# A Nanobody on the Active-Site Face of Thioredoxin

The surface covered in this talk is a patchwork of loops, with short stretches of helix and strand around them. At its centre lies an exposed tryptophan beside a cysteine and a proline. To one side sit acidic residues, and to the other a run of small and greasy ones. The target is thioredoxin from Stachybotrys, possibly one domain of a longer protein. Thioredoxins are redox proteins whose active site carries a Trp-Cys-Gly-Pro-Cys motif, and that motif is part of this surface.

Target, thioredoxin: MTVHNIQSFQDYKDTLSAHPNVLIDFYATWCGPCKVIAPLLVQCGPYPSTSTHSNEDKFKDIYFAKVDIEEVPDLATELGIRAMPTLVLFKNGEKLEETVGPNPTTLPSFIQKAL

Starting binder, a nanobody: QVQLQESGGGLVAAGGSLRLSCAASGNIFSILRFGWYRQAPGKERELVASIESDGSTRYADSVKGRFTISRDNAKNTVYLAMASLKPEDTAVYYCAAIDVPSIRDSQGHPILKIYWGQGTQVTVSS

The two are predicted to dock like this:
């Protein structure tokens, strides 16, 4: 599994400090559309199962993480998360972009904005 | 607007029991979930238990088998029954409500809103 489960505000800070490019999936277990996005993020991890032509995958430099807003509600508030699911893209510890809702066809181009 | 008021905290010996209450008032008809959170000194606020409108429950691993969340919809009150208390359970306990109202953003996504109570202190002496 390549998607890190952020379980605290401190874990979030540590994650941003350790990785120059981070995608965070803000979700809830009661959120149906959130379930559409989660498997797609697993497939984008550093070792996607379909990459057989090189050790370099398209998103190898993106650290993928997730936050259950019920576990870490203060983080959702701090970042102004207003809807579910919300994906937030970070570069060098700063918020670069965010997007709301499941959109499998646009997800790769969203993530590429950090590269 | 939703207002949440906790009560029932206090000092209790290790192994003892307490029951916390959270009275909810205001525009509560769209509240999807209620939860109990706690914050020990110098620590982040963490989920203890939550309960959905259909009665489904969720518990932190550290409290499973010792704590029980319940709700009384007629009184708009959420409870946390705490048994077999340990000094590690010492914290301010907060009630929270997660409101997913019918109001949507311009793309049709529900707007997330979380309401907090003011907290009630639980102290477990060894």
């Amino acid at each position: 599994m390549t998607v890190h489960n952020i379980q605290s505000f401190q874990d979030y800070k540590d994650t941003l400090s350790a990785h120059p490019n981070v995608l965070i999936d803000f979700y809830a277990t009661w959120c149906g559309p959130c379930k559409v996005i989660a498997p797609l993020l697993v497939q984008c991890g550093p070792y996607p199962s379909t990459s057989t032509h090189s050790n370099e995958d398209k998103f190898k430099d993106i650290y993928f993480a997730k936050v259950d807003i019920e576990e870490v509600p203060d983080l959702a508030t701090e970042l102004g998360i207003r809807a579910m699911p919300t994906l937030v893209l970070f570069k060098n510890g700063e918020k670069l972009e965010e997007t709301v809702g499941p959109n499998p066809t646009t997800l790769p181009s969203f993530i590429q904005k950090a590269l | 607007q939703v207002q949440l008021q906790e009560s029932g905290g206090g000092l209790v010996a290790a192994g003892g029991s307490l029951r916390l209450s959270c009275a909810a008032s205001g525009n509560i008809f769209s509240i999807l979930r209620f939860g109990w959170y706690r914050q020990a000194p110098g620590k982040e606020r963490e989920l203890v238990a939550s309960i959905e409108s259909d009665g489904s429950t969720r518990y932190a691993d550290s409290v499973k088998g010792r704590f029980t969340i319940s709700r009384d919809n007629a009184k708009n009150t959420v409870y946390l029954a705490m048994a077999s208390l340990k000094p590690e359970d010492t914290a301010v306990y907060y009630c929270a409500a997660i409101d997913v109202p019918s109001i949507r953003d311009s793309q049709g996504h529900p707007i997330l809103k979380i309401y907090w109570g003011q907290g009630t202190q639980v102290t477990v002496s060894s």

Structures and effects alike were computed with a structure prediction model, never measured, so whether any of these designs really binds is unknown. Numbering runs sequentially along each chain, so the nanobody numbers are not from an antibody scheme.

In the starting model, the binder's CDR3 did much of the work. Its I98 and V100 lay on the target's W30, L112 covered I69 and R82, and H109 touched V100 and G101 of the target. From the framework, the binder's R45 formed a salt bridge with the target's D74, and Y37 packed against E70 and P73. R58 in CDR2 faced the acidic group D68, E70 and E71.

## 1. I98Y/H109G/L112V

This mutant carried three CDR3 swaps, I98Y, H109G and L112V, and its modelled interface improved on the starting design. It became the current lead. The binder shifted on the target, so old and new contacts are not a simple exchange. Y98 stayed on the target's W30 but traded E70 for I69. G109 gave up the histidine's packing on V100 and G101 for a backbone-to-backbone H-bond with G101. V112 left I69 and R82 and settled on W30, C31, P33 and M84, with a backbone H-bond to M84. One possible reason is that smaller side chains at 109 and 112 let the loop sit closer to the target. The three swaps came together, so none can claim the gain alone.

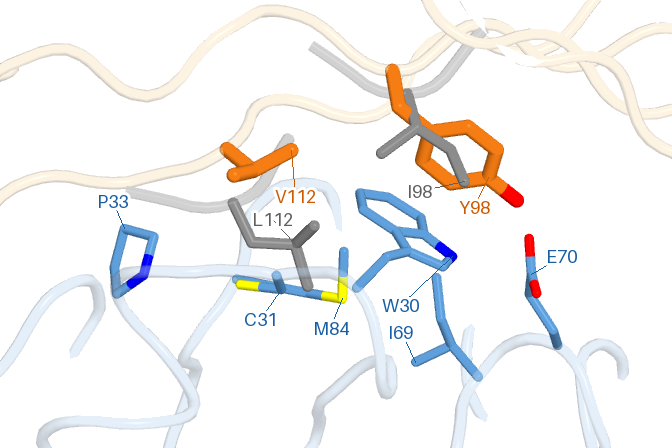
Close-up of I98Y and L112V with the target's W30, C31, P33, I69, E70 and M84; the old side chains are gray, the new ones orange and the target's residues blue. Here and below, any dashes link polar atoms that lie close in one sampled model; the text counts only contacts that most of the models share.

## 2. I111M/V112W

Two neighbours in CDR3 changed here, I111M and V112W, and computed binding went down sharply. The current lead stayed as it was. I111 had packed on the target's A83 and V100; M111 kept only V100. W112 held every contact that V112 had made, including the backbone H-bond with M84, so its own contacts do not explain the fall. Around it, the binder's P101 came off the target's P33 and L47 came off E70. The bulk of tryptophan may have strained a crowded spot, though the pair cannot be separated.

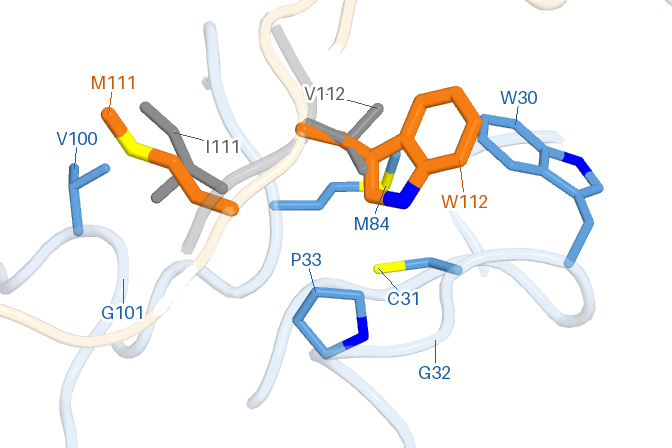
Close-up of I111M and V112W with the target's W30, C31, G32, P33, M84, V100 and G101.

## 3. Q107D

A single swap in CDR3, Q107D, gave predicted binding that was stronger than the current lead's, and the mutant took its place. Q107 had only grazed the target's N103. D107 formed an H-bond to T99, and met V100 in three ways: its side chain bonded to the V100 backbone, its own backbone did the same, and it packed on the residue. There were costs elsewhere, since the binder's R33 lost a salt bridge with E70 and W116 lost its packing on P73. The likely reason for the net gain is that a short, charged side chain is a strong hydrogen-bonding partner for this polar strand edge.

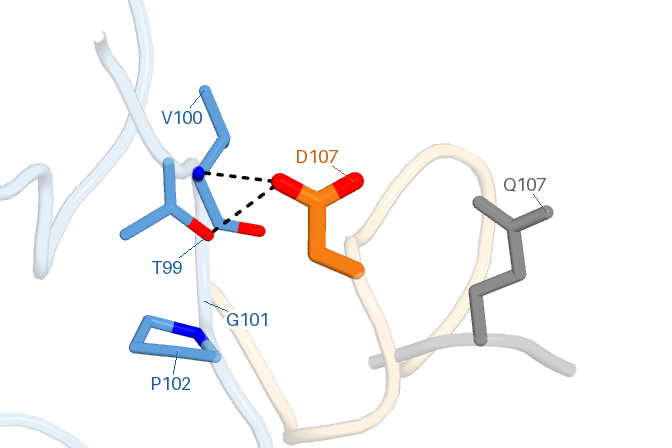
Close-up of Q107D with the target's T99, V100, G101 and P102.

## 4. I114F

With I114F, near the end of CDR3, the mutant scored far below the current lead, which was kept. I114 had lain over the target's R82, A83 and M84 and shared a backbone-to-backbone H-bond with R82. F114 lost all of that and packed on I69 and P73 instead, as the whole binder shifted. Some things improved: the binder's R58 formed a salt bridge with D68, and E44 no longer sat close to the like-charged D74. The probable reason for the drop is that the new greasy contacts did not repay the lost backbone bond and the packing around it.

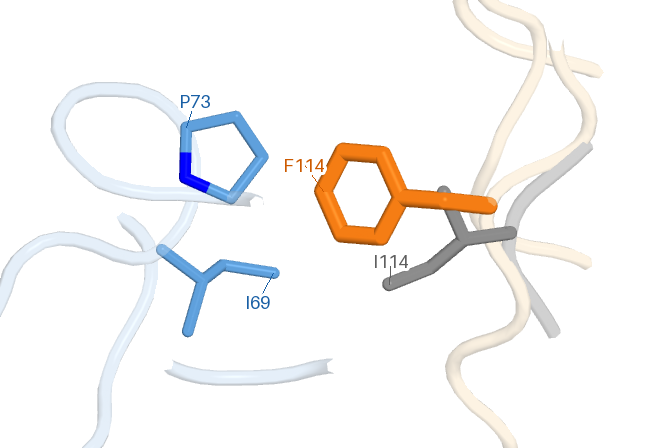
Close-up of I114F with the target's I69 and P73.

## 5. P110F

P110F, another single swap in CDR3, was predicted to impair binding, and the current lead carried on. P110 had packed on the target's P33. The larger phenylalanine merely brushed P33, M84, P85 and G101. Nearby, D107 lost both of its H-bonds to the V100 backbone, and P101 let go of P33. The binder's R33 and Y37 each gained a polar contact with E70, evidently not enough to compensate. The most likely reason is size: phenylalanine seems too big to settle where the compact proline had fitted.

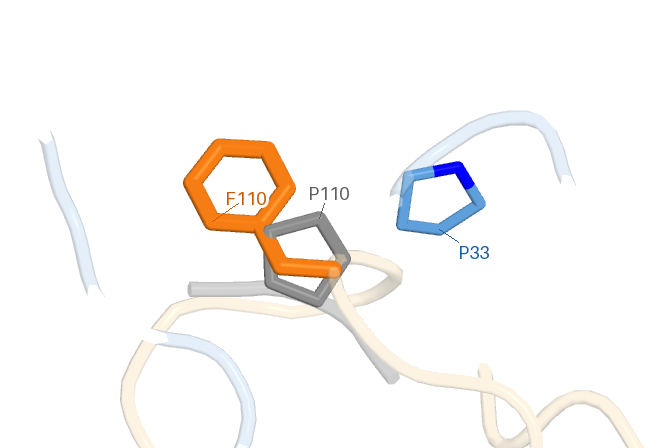
Close-up of P110F with the target's P33.

## 6. V100Y/I114F

This mutant joined V100Y to I114F, both in CDR3, and it scored below the current lead, which remained in place. In the lead, the binder's V100 had no lasting contact with the target. Y100 made several: it packed on W30, I69, I81 and M84, and its side chain formed an H-bond to the I81 backbone. F114, however, again gave up R82, A83 and M84 for I69 and P73, and the binder took up a different pose. The fall was smaller than with I114F alone, but still plain. Perhaps the aromatic contacts of Y100 could not make up for what was lost at 114.

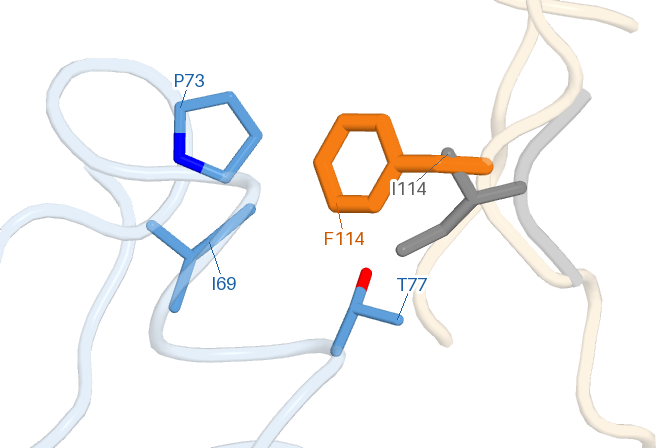
Close-up of I114F, from the mutant that also carried V100Y, with the target's I69, P73 and T77.

## 7. R58K/G109W/I114F

Here R58K in CDR2 was combined with G109W and I114F in CDR3, and the modelled interface deteriorated. The current lead was unchanged. K58 formed a salt bridge with the target's D68, where R58 had had no steady partner. W109 packed broadly on P33, P85, V100 and G101, but the backbone H-bond between G109 and G101 was gone. F114 moved once more to I69 and P73, losing its backbone bond with R82. A fair inference is that added aromatic surface was a poor trade for two backbone H-bonds. Which swap cost most cannot be told.

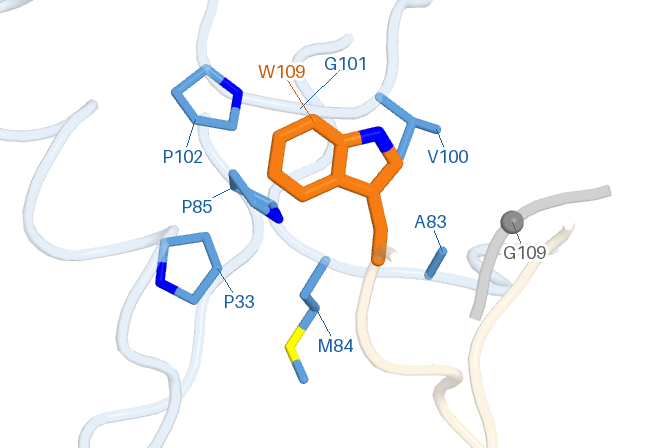
Close-up of G109W, from the mutant that also carried R58K and I114F, with the target's P33, A83, M84, P85, V100, G101 and P102.

## 8. P110V/V112A/I114L

Three greasy CDR3 residues were exchanged for other greasy ones, P110V, V112A and I114L, and predicted binding became far weaker. The current lead held. Before the change, P110 packed on the target's P33, V112 on W30, C31, P33 and M84, and I114 on R82, A83 and M84, with backbone H-bonds at 112 and 114. For the mutant, the model could not settle on a trustworthy arrangement, so there are no new contacts to compare. Alanine's smaller greasy surface at 112 may have contributed, but the swaps were not tested apart.

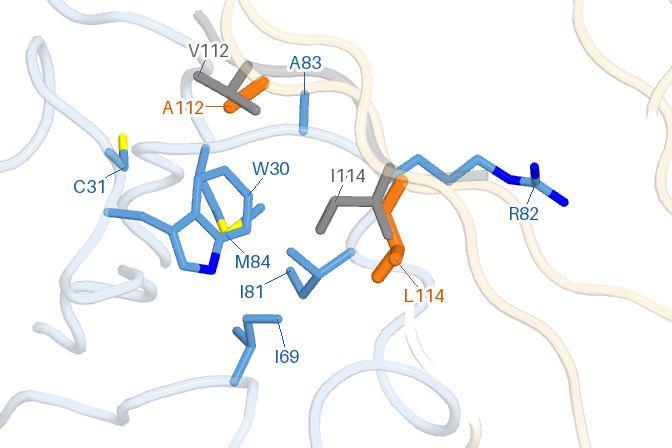
Close-up of V112A and I114L with the target's W30, C31, I69, I81, R82, A83 and M84.

## 9. R33K/V100Y/K113R

R33K in CDR1, with V100Y and K113R in CDR3, left computed binding essentially level with the current lead, which was therefore retained. K33 stayed on the target's W30 and added a salt bridge with E70. Y100 found no steady partner, just like the valine before it, and R113 skimmed R82 and A83 much as the lysine had. Elsewhere, gains and losses were mixed: the binder's W116 packed on P73 again, while L47 left E70. The simplest reading is that two of the swaps preserved a positive charge and the third pointed at nothing in particular.

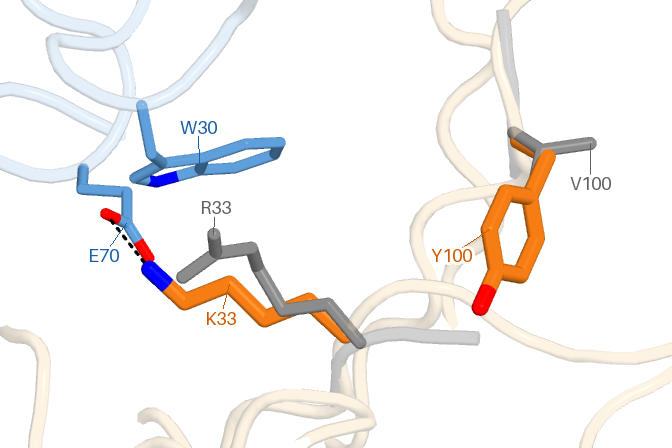
Close-up of R33K and V100Y with the target's W30 and E70.

## 10. R33P/S106T/I111T

This mutant put R33P in CDR1 together with S106T and I111T in CDR3, and it was predicted to impair binding severely. The current lead stayed. Proline at binder position 33 still packed on the target's W30, but it carries no charge. T106 lost the light touch that S106 had on V100 and G101. At 111 the change was greater: isoleucine had packed on A83, M84 and V100, and threonine held none of them. D107 also came off V100, though W116 regained P73. Threonine is smaller and more polar than isoleucine, which may be why the greasy contacts vanished. The three effects remain entangled.

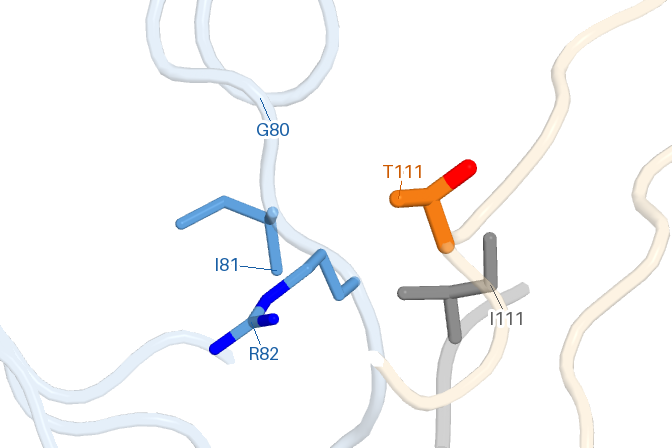
Close-up of I111T, from the mutant that also carried R33P and S106T, with the target's G80, I81 and R82.

## 11. L32I/I114F

L32I in CDR1 was paired with I114F in CDR3, and this time the modelled interface improved, giving a new current lead. I32 just grazed the target's W30, where L32 had made no steady contact. F114 behaved differently from its earlier appearances. It kept R82, A83 and M84 along with the backbone H-bond to R82, and added I69 and I81. The binder's R33 formed a salt bridge with E70, Y37 bonded to E70, Q39 bonded to D74, and E44 no longer crowded D74. The likely reason is that the larger aromatic ring added greasy contact without giving up the backbone bond. L32I was never tried alone, so its share is unknown.

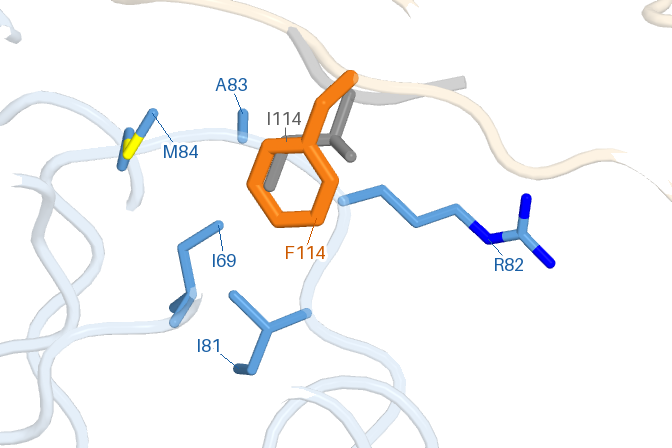
Close-up of I114F, from the mutant that also carried L32I, with the target's I69, I81, R82, A83 and M84.

## 12. Y98W/I111W/V112Y

Three CDR3 swaps, Y98W, I111W and V112Y, put larger aromatic side chains along the loop, and the mutant scored far below the current lead. Nothing was carried forward. Y98 had packed on the target's W30, I69 and M84 and formed an H-bond to E70. I111 had covered A83, M84 and V100, and V112 had covered W30, P33 and M84. No dependable pose came out for the mutant, so the fate of these contacts is unclear. Too much bulk in a closely packed region is a reasonable suspicion, with no way to single out one swap.

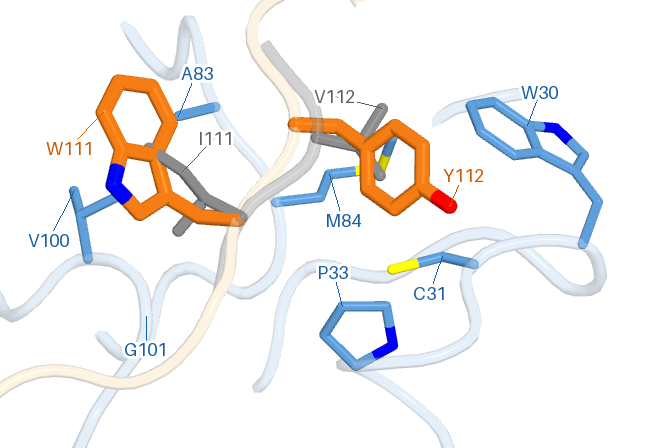
Close-up of I111W and V112Y, from the mutant that also carried Y98W, with the target's W30, C31, P33, A83, M84, V100 and G101.

## 13. F114P

F114P was a single swap in CDR3, and predicted binding dropped heavily, so the current lead was kept. F114 had packed on the target's I69, I81, R82, A83 and M84 and shared a backbone H-bond with R82. With proline there, the prediction offered no arrangement worth trusting. Proline is smaller, is not aromatic and is less able to hydrogen-bond through its backbone, and any of these could account for the loss.

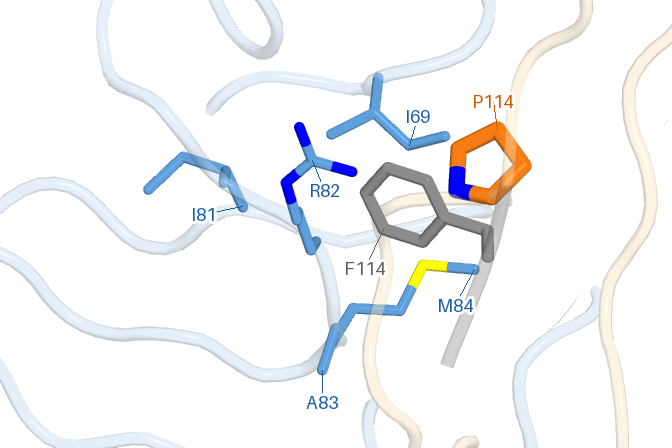
Close-up of F114P, with the mutant laid onto the earlier design's pose, and the target's I69, I81, R82, A83 and M84.

## 14. R33V/Y98L/S106Y

R33V in CDR1 came with Y98L and S106Y in CDR3, and computed binding fell a long way. The current lead was left alone. R33 had combined packing on the target's W30 with a salt bridge to E70. Y98 had packed on W30, I69 and M84 while bonding to E70, and S106 had only skimmed V100 and G101. The mutant's pose was too uncertain to read. Still, valine cannot supply the charge of arginine, nor leucine the hydroxyl of tyrosine, so losing both polar links to E70 is a plausible cause.

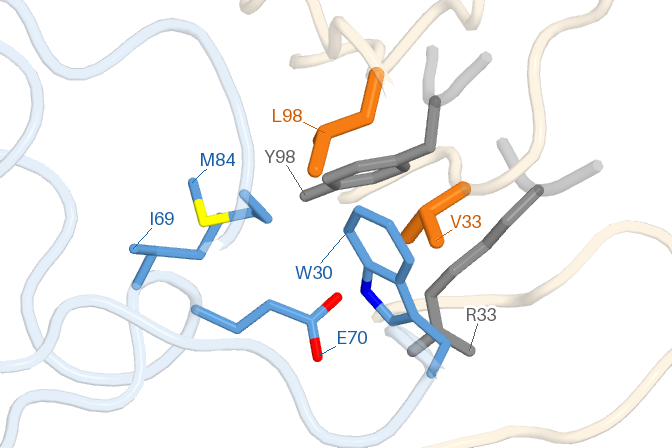
Close-up of R33V and Y98L, from the mutant that also carried S106Y, with the target's W30, I69, E70 and M84.

## 15. R33K/G109H

Joining R33K in CDR1 to G109H in CDR3 made predicted binding much weaker, and the current lead stood. K33 kept both the packing on the target's W30 and the salt bridge with E70. H109 lost the backbone H-bond that G109 had made with G101 and packed on P102 and P104 instead. Three further contacts disappeared: Q39 to D74, Y98 to E70, and P101 to P33. Since K33 reproduced the arginine's contacts, suspicion falls on the bulkier histidine, but G109H was not tested by itself.

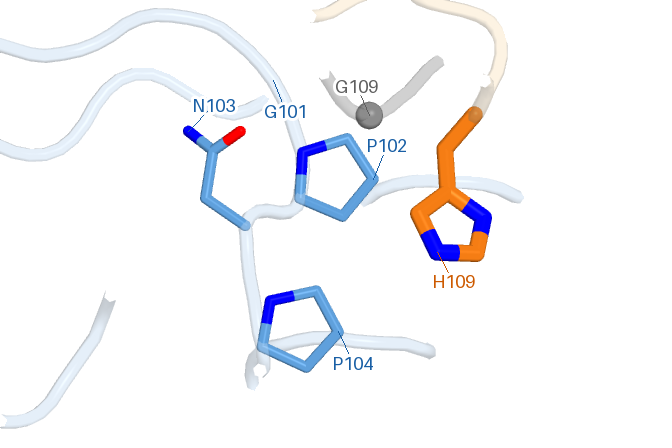
Close-up of G109H, from the mutant that also carried R33K, with the target's G101, P102, N103 and P104.

## 16. D107W/P110N/K113F

All three swaps, D107W, P110N and K113F, lay in CDR3, and the modelled interface deteriorated badly. The current lead remained. W107 packed on the target's N103 and lost every link that D107 had with T99 and V100. N110 only skimmed P33 and M84, where proline had packed on P33. F113 did gain packing on A83. Meanwhile G109 lost its backbone bond to G101. The probable reason is that tryptophan, large and uncharged, could not replace the H-bonds of the aspartate, though the other two swaps may share the blame.

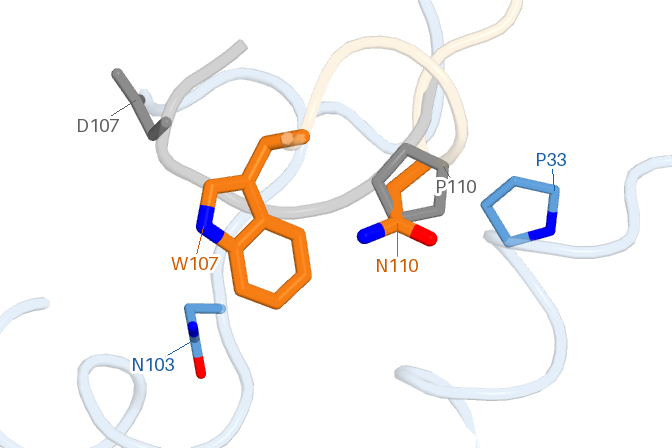
Close-up of D107W and P110N, from the mutant that also carried K113F, with the target's P33 and N103.

## 17. D107T

D107T, tested alone, scored below the current lead, which was not replaced. Threonine merely grazed the target's N103, and all of the aspartate's bonds to T99 and V100 were gone. Around it, the binder's P101 left P33, I111 left A83 and F114 left I69. Threonine is polar but uncharged, so polarity alone seems not to have been enough here.

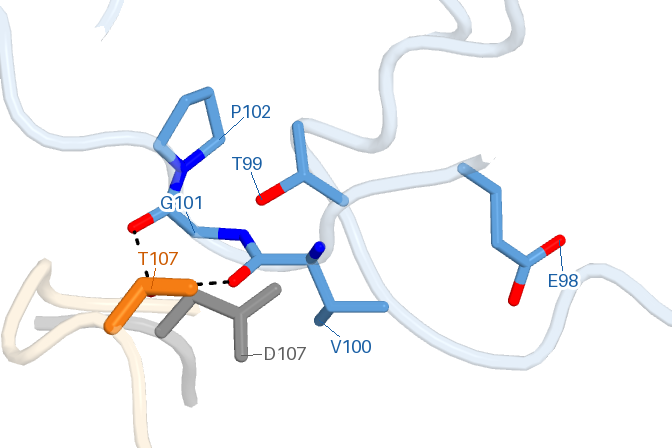
Close-up of D107T with the target's E98, T99, V100, G101 and P102.

## 18. S106W/I111V

The mutant with S106W and I111V, both in CDR3, was predicted to bind more weakly than the current lead, and was set aside. W106 gained packing on the target's V100, where S106 had barely reached. V111 kept the isoleucine's contacts with A83, M84 and V100. The losses lay elsewhere: D107 no longer bonded to T99, Q39 no longer bonded to D74, and P101 came off P33. The large indole may have disturbed its neighbour D107, but the contacts do not settle which swap was responsible.

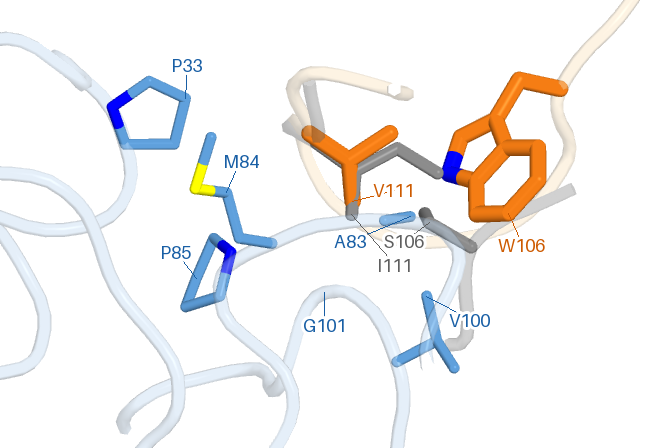
Close-up of S106W and I111V with the target's P33, A83, M84, P85, V100 and G101.

## The best design and what this surface favors

The best design overall was the L32I/I114F mutant, which also carried I98Y, H109G, L112V and Q107D from the earlier leads. Its modelled interface scored far above that of the starting nanobody.

Best design: QVQLQESGGGLVAAGGSLRLSCAASGNIFSIIRFGWYRQAPGKERELVASIESDGSTRYADSVKGRFTISRDNAKNTVYLAMASLKPEDTAVYYCAAYDVPSIRDSDGGPIVKFYWGQGTQVTVSS

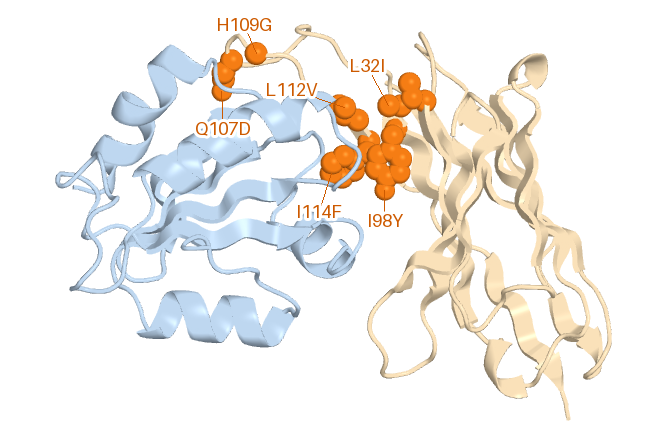
The whole final complex, with the target pale blue, the binder pale orange and the side chains that differ from the start as orange spheres.

The predictions favor a CDR3 that follows the target closely, with backbone H-bonds to R82, M84, V100 and G101 and compact side chains between them. The clearest single lesson is at binder position 107. Aspartate beat glutamine and threonine in direct tests, and only aspartate bonded to both T99 and V100.

Position 114 favors a large greasy side chain, but only where the backbone bond to R82 survives. Phenylalanine helped in the one pose that kept it and accompanied losses in the three that did not. Proline there failed outright.

Position 110 favors proline against the target's P33; phenylalanine alone was worse, and valine and asparagine fared badly in mixed company. Glycine suits 109, valine 112 and isoleucine 111, since the replacements tried in the later leads all came with losses, though always alongside other swaps. At 98, tyrosine can pack on W30 and reach E70, and neither tryptophan nor leucine did well in combination.

Position 33 seems to need a positive charge near W30 and E70. Lysine was tolerated in one mutant, while proline and valine appeared only in poor ones. From the framework, Y37, Q39 and R45 add polar links to E70 and D74 that are worth protecting.

What to avoid, on this evidence, is bulk for its own sake. New aromatic contacts rarely paid when they cost the loop its backbone bonds or the aspartate its grip.